Target, a C40 family peptidase from Bacillota (possibly one domain of it): MGVPYVWGGTAPDGWDCSGYTQYVMKENGITIPRTAVEQYNTGTAVNKTDLKAGDLVFFTTYKPGASHVGFYMGDGKFIHASSAAKEVTINSLSEDYYTQHYIGARRYIQ

Starting binder, a nanobody numbered straight along the chain: EVQLVESGGGLVQPGGSLRLSCAASDYISEDTPMGWYRQAPGKGREFVAAIDHSGETYYADSVKGRFTISRDNSKNTVYLQMNSLRAEDTAVYYCAAFDEGRHPREYWGQGTQVTVSS

Every structure and every effect on binding described here is computed, taken from how a structure prediction model scores the interface, and none is measured.

### Mutant 1: Asp99Tyr + Glu100Ser + Arg102His + Glu106Asp

These four replacements all fall in CDR3, the third of the nanobody's variable loops, and together they are expected to make a stronger binder than the starting design. Arg102 bonds to the target's Thr89 through its side chain and to Asn91 through its backbone. His102 keeps both links and adds a side-chain bond to the backbone of Ile90 and a backbone bond to Glu87. Tyr99 now packs on Ala84, where Asp99 made little contact. Ser100 gives up Glu100's hydrogen bond to Thr61 but still touches His68, while Asp106 bonds to Tyr97 instead of His101. A smaller, still polar side chain probably suits position 102, but the four changes are not separated. All four enter the working design.

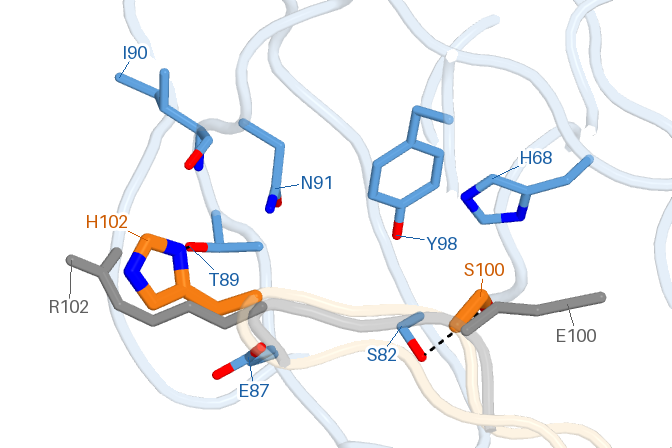
Arg102His and Glu100Ser, with the old side chains in gray, the new ones in orange and the target's residues, including His68, Thr89 and Ile90, in blue. Dashes in these pictures mark polar contacts in a single prediction; the discussion ignores those that don't recur across predictions.

### Mutant 2: Asp106Pro

Near the end of CDR3, Asp106 is replaced by proline, and the mutant falls far behind the working design in the prediction. Asp106 hydrogen-bonds to the target's Tyr97 and packs against it. With Pro106, the model can no longer place this residue reliably against the target. Proline's side chain cannot hydrogen-bond, which probably contributes. The working design keeps Asp106.

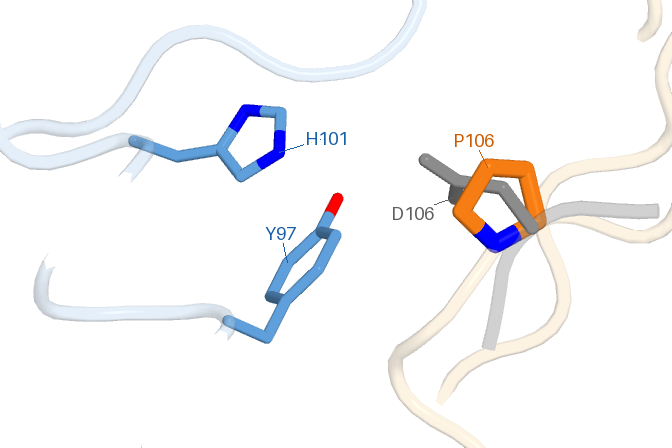
Asp106Pro, shown with the target's Tyr97 and His101.

### Mutant 3: Tyr58Trp + Gly101Ser

One replacement is in CDR2 and the other in CDR3, and the pair comes out level with the working design. Tyr58 packs on the target's Tyr62 and Lys63, whereas Trp58 keeps only Lys63. At position 101, the backbone hydrogen bond to the target's Tyr98 survives the change to serine, as expected of a bond that does not involve the side chain. Neither replacement is carried forward.

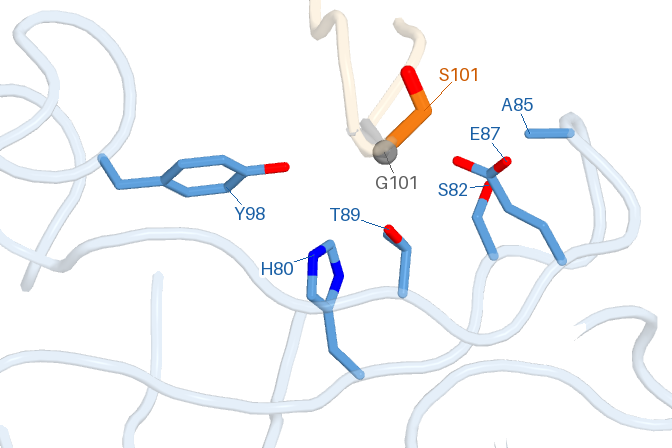
Gly101Ser, shown with the target's Tyr98, Ser82 and Thr89 among its neighbors.

### Mutant 4: Asp31Asn

In CDR1, this replacement removes a negative charge, yet the mutant is expected to bind about as well as the working design. Asp31 forms a salt bridge with the target's Lys86 and also packs on Ser83. Asn31 is neutral, so the salt bridge goes. It still packs on Ser83, and its backbone gains a hydrogen bond to the backbone of Ala84. That new bond may offset the loss. The working design retains Asp31.

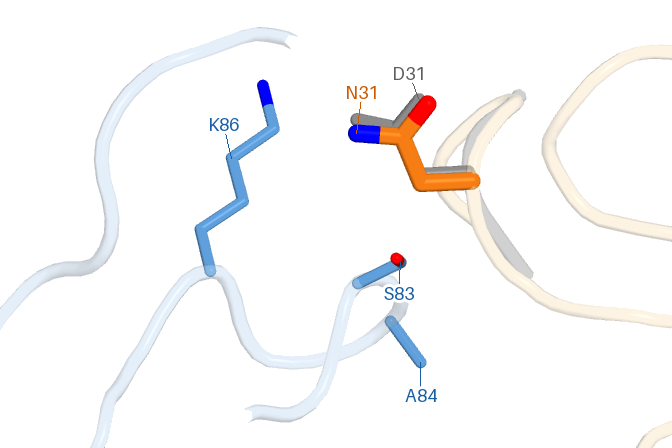
Asp31Asn, shown with the target's Ser83, Ala84 and Lys86.

### Mutant 5: Tyr58Asn + His103Asn

This mutant pairs a CDR2 replacement with one in CDR3, and it comes out ahead of the working design in the prediction. Asn58 still packs on the target's Lys63 but loses Tyr58's contact with Tyr62. Position 103 has no lasting contact with the target before or after, and the binder's Tyr99 loosens its packing on Ala84. On contacts alone the mutant looks poorer, so they do not explain the gain, nor can it be assigned to either replacement. Both become part of the working design.

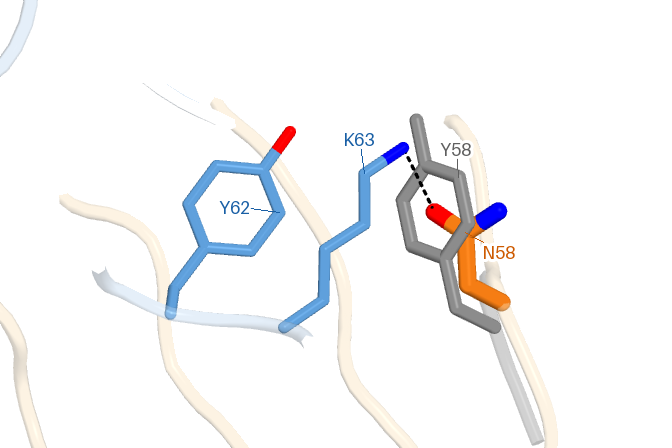
Tyr58Asn, shown with the target's Tyr62 and Lys63.

### Mutant 6: Ser29Gly

Ser29, in CDR1, becomes glycine, and the result is expected to be a weaker binder. Ser29 only grazes the target's Lys86, and Gly29, with no side chain to offer, loses even that. Meanwhile the binder's Tyr99 packs on Ala84 and Ala85, which does not rescue the mutant. So slight a lost contact hardly accounts for the drop; glycine's extra flexibility may play a part. Ser29 stays.

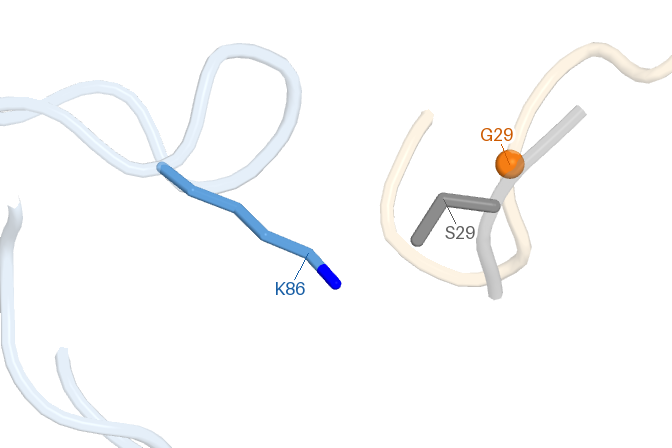
Ser29Gly, shown with the target's Lys86.

### Mutant 7: Asn58Ile + Tyr99Arg

With one replacement in CDR2 and one in CDR3, this mutant is expected to be a far weaker binder than the working design. Asn58 packs on the target's Lys63, while Ile58 makes only slight contact there and with Tyr62. Arg99 loses Tyr99's light touch on Ala84. Backbone hydrogen bonds from Ser100 to Ser82 and from His102 to Glu87 also disappear, although Asp106 gains one to His101. Exchanging an aromatic ring for a positive charge beside Ala84 may hurt, but the two changes arrive together. Neither is kept.

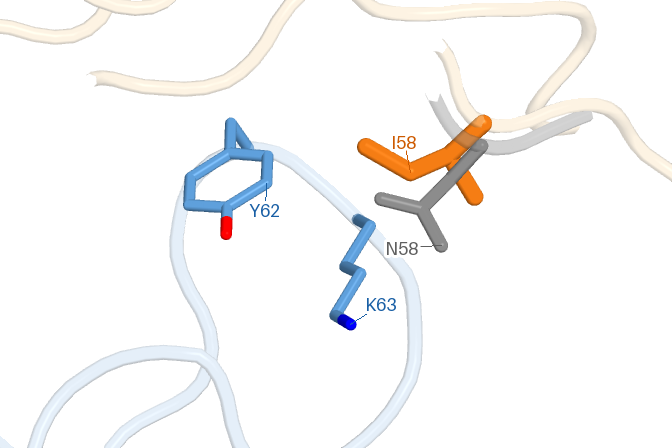
Asn58Ile, shown with the target's Tyr62 and Lys63.

### Mutant 8: Asp31Glu + Thr32Glu + Ser100Gly + Gly101Tyr

Two replacements in CDR1 join two in CDR3, and the mutant lands far behind in the prediction. In the working design, Asp31 bridges to the target's Lys86, Thr32 packs on Ala84, Ser100 hydrogen-bonds to Ser82, and Gly101 bonds to Tyr98 through its backbone. None of the four new residues is placed with any confidence. A charged Glu32 is probably a poor match for small, nonpolar Ala84, but the blame cannot be divided among the four. The working design is unchanged.

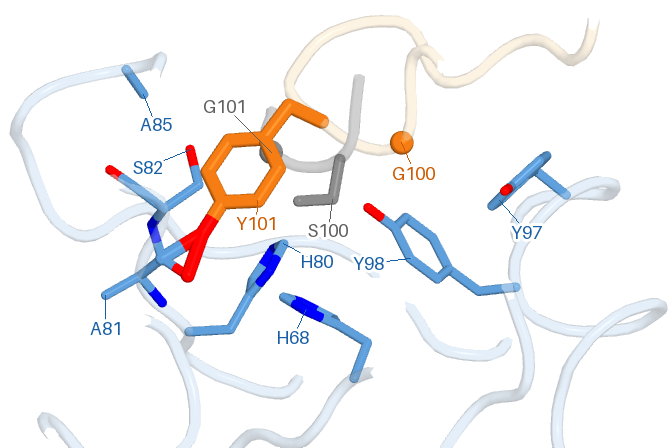
Gly101Tyr and Ser100Gly, shown with the target's Ser82, Tyr97 and Tyr98 among its neighbors.

### Mutant 9: Asn58Ser + Phe98Tyr

This mutant alters CDR2 and CDR3 at once and is expected to be a weaker binder. The shorter Ser58 hardly reaches the target's Lys63, on which Asn58 packs. Tyr98 of the binder still packs on the target's Tyr62, just as Phe98 does, but the nearby framework residue Tyr37 loses its hydrogen bond to the backbone of Tyr62. Which replacement matters more remains open. Asn58 and Phe98 both stay.

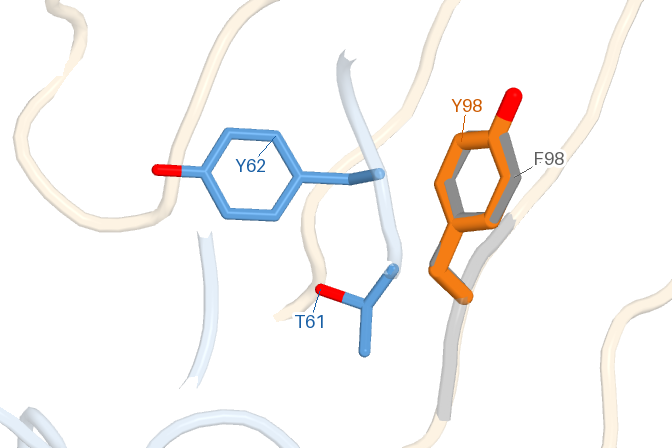
Phe98Tyr, shown with the target's Thr61 and Tyr62.

### Mutant 10: Ser54Asp

Ser54, in CDR2, is replaced by aspartate, and the prediction shows no clear change. Ser54 has no lasting contact with the target. Asp54 brings a negative charge close to the target's own Asp16, which should be mildly unfavorable, but any such cost is too small to show. Ser54 remains in the working design.

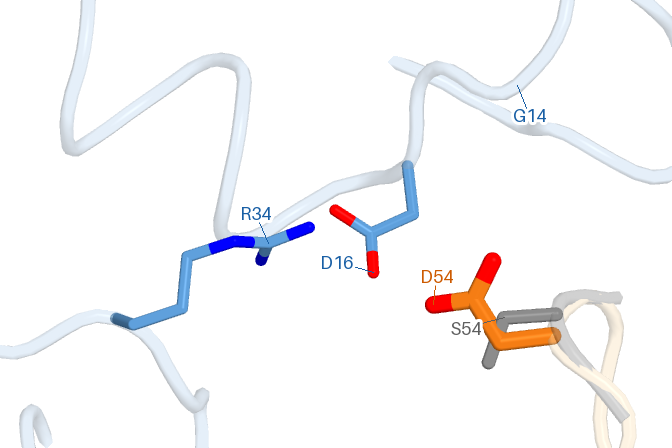
Ser54Asp, shown with the target's Gly14, Asp16 and Arg34.

### Mutant 11: Thr32Val

A single CDR1 replacement, this mutant is expected to be a stronger binder than the working design. Thr32 and Val32 both pack on the target's Ala84, so the contact itself is the same. The two side chains are similar in size, but valine has no hydroxyl, and a fully nonpolar surface probably suits Ala84 better. Since nothing else is replaced, the gain belongs to this change, and Val32 joins the working design.

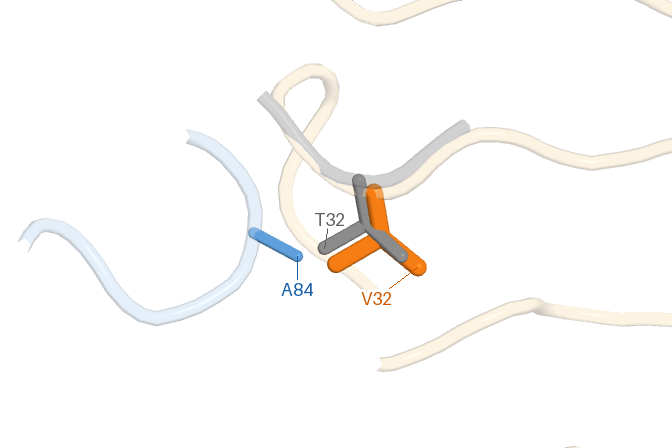
Thr32Val, shown with the target's Ala84.

### Mutant 12: Ser100His

Here Ser100, in CDR3, gives way to histidine, and the mutant comes out behind. Ser100 hydrogen-bonds to the target's Ser82 through both its backbone and its side chain. His100 keeps both bonds and also packs on His68, Ser82 and Ala84. More contact therefore comes with a weaker prediction, and the contacts do not say why; the bulk of the ring may carry a cost they miss. Ser100 is retained.

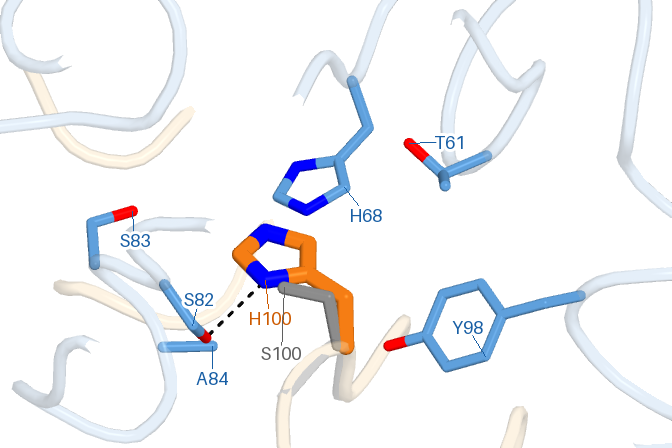
Ser100His, shown with the target's His68, Ser82 and Ala84 among its neighbors.

### Mutant 13: Tyr99Ser

Tyr99, in CDR3, is cut back to serine, and the mutant is expected to be a far weaker binder. Tyr99 makes only light contact with the target's Ala84 and Tyr97, and Ser99 has no lasting contact at all. Losing a large aromatic side chain probably matters here, though the drop is bigger than such modest contacts would suggest. Tyr99 stays.

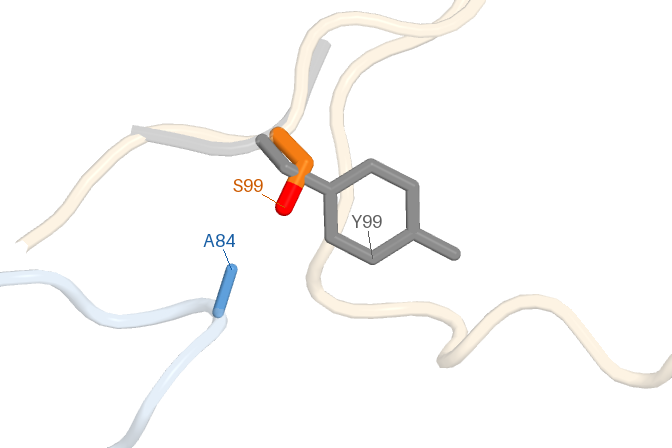
Tyr99Ser, shown with the target's Ala84.

### Mutant 14: Pro33Ala

This CDR1 replacement yields a mutant that trails the working design in the prediction. Pro33 packs on the target's Tyr62, and so does the smaller Ala33. The differences show up around it: Val32 no longer packs on Ala84, and His102 loses its backbone hydrogen bond to Glu87, while Asp31 picks up packing on Ala84. Proline's rigidity may help to hold CDR1 in place. The working design keeps Pro33.

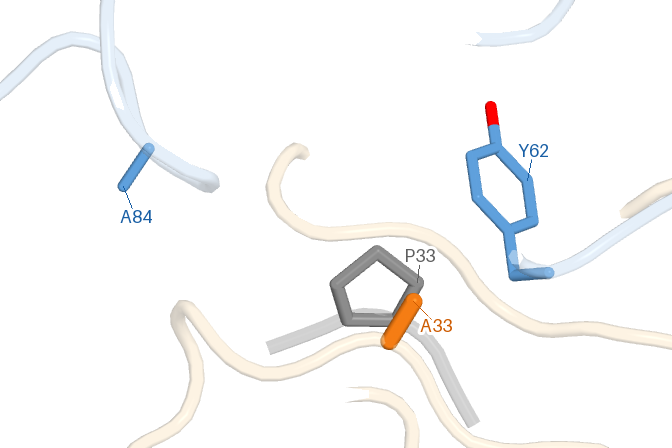
Pro33Ala, shown with the target's Tyr62 and Ala84.

### Mutant 15: His102Asn

In the middle of CDR3, His102 becomes asparagine, and the mutant is expected to be a weaker binder. Asn102 keeps the backbone bonds to the target's Glu87 and Asn91, and it still bonds to and packs on Thr89. What it lacks is His102's side-chain bond to the backbone of Ile90. That missing bond is the likeliest reason for the drop, and His102 is kept.

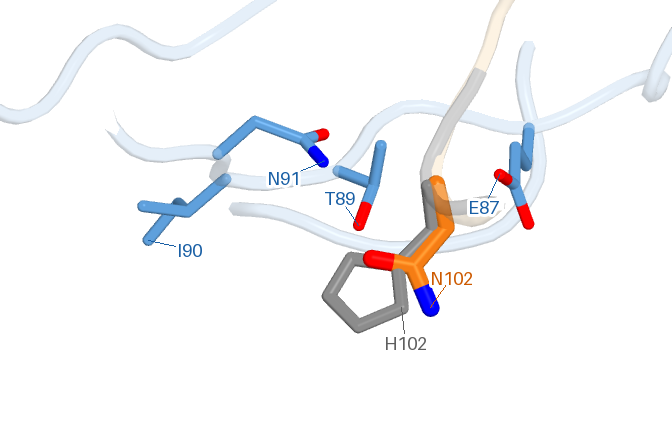
His102Asn, shown with the target's Glu87, Thr89, Ile90 and Asn91.

### Mutant 16: Ser54Arg + Asn58Tyr

Both replacements lie in CDR2, and together they leave the prediction about where it was. Arg54 forms a salt bridge with the target's Asp16 but also sits near the target's Arg34, a like charge that may cancel some of the benefit. Tyr58 packs on Tyr62 as well as Lys63, where Asn58 reaches only Lys63. Even with these added contacts there is no clear gain, so Ser54 and Asn58 stay.

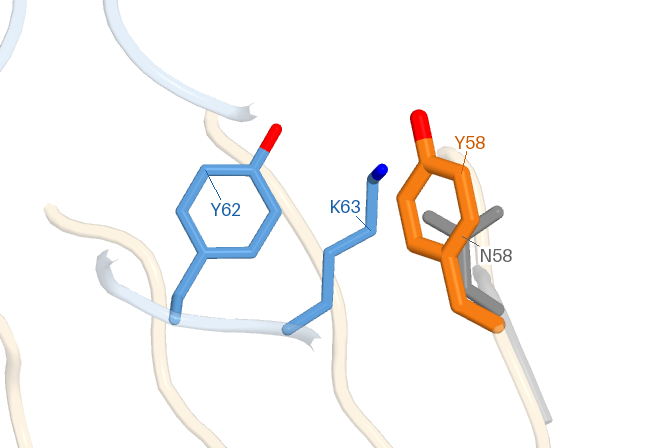
Asn58Tyr, shown with the target's Tyr62 and Lys63.

### Mutant 17: Asn58Ser + Ser100Gly + Gly101Leu + His102Pro

One CDR2 replacement and three neighboring ones in CDR3 give a mutant expected to be far weaker than the working design. Gly100 loses both hydrogen bonds to the target's Ser82, and Pro102 loses every contact His102 makes. Leu101 packs on His80, Ser82 and Thr89, and Ser58 bonds to Lys63, but these do not compensate. Losing so many polar links along one stretch of CDR3 is the probable cause, with no single change to blame. None is adopted.

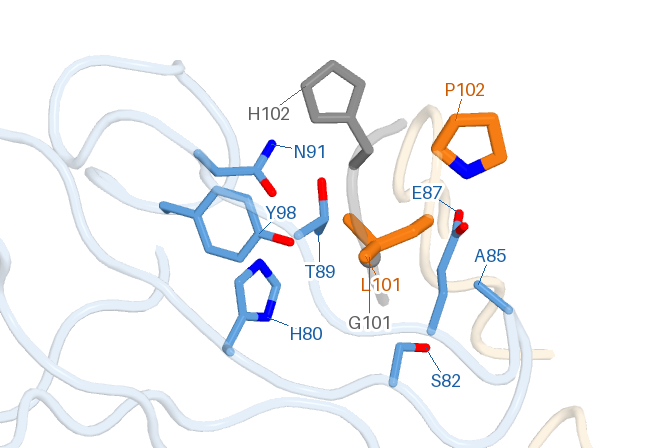
Gly101Leu and His102Pro, shown with the target's Ser82, Glu87, Thr89 and Tyr98 among its neighbors.

### The final design

The best design overall is the working design as it stands after Thr32Val. It differs from the start by Thr32Val, Tyr58Asn, Asp99Tyr, Glu100Ser, Arg102His, His103Asn and Glu106Asp, and is predicted to bind far more strongly.

Final design: EVQLVESGGGLVQPGGSLRLSCAASDYISEDVPMGWYRQAPGKGREFVAAIDHSGETNYADSVKGRFTISRDNSKNTVYLQMNSLRAEDTAVYYCAAFYSGHNPRDYWGQGTQVTVSS

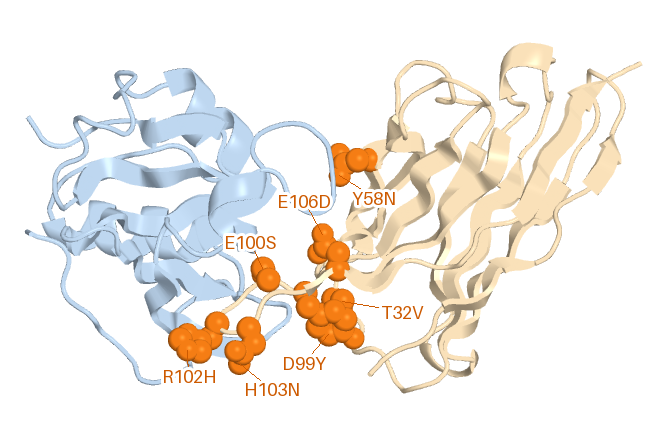
The whole final complex, with the target in pale blue, the binder in pale orange and the side chains that differ from the start as orange spheres.

### What this target wants from a binder

The predictions favor a CDR3 that pairs polar contacts with one aromatic side chain. Position 102 wants a histidine that reaches Thr89 and the backbone of Ile90; asparagine is weaker. Position 100 favors a small serine beside Ser82 over histidine. Position 99 wants tyrosine, since serine costs a great deal, although its contacts only partly show why. Position 106 should keep an acid facing Tyr97 and avoid proline. Position 101 seems to accept serine, while tyrosine and leucine appear only in mutants that fail for possibly other reasons.

In CDR1, position 32 wants a small nonpolar side chain against Ala84, and position 33 favors proline beside Tyr62. Serine is preferred to glycine at position 29. The salt bridge from Asp31 to Lys86 looks dispensable, because asparagine does as well.

CDR2 is more forgiving. Asparagine, tyrosine and tryptophan all appear at position 58 without a clear loss, though never tested alone, and the mutants with serine or isoleucine there do worse alongside other changes. Charge at position 54 brings no clear benefit. More contacts do not guarantee a better prediction, so a new one is best judged by what it displaces.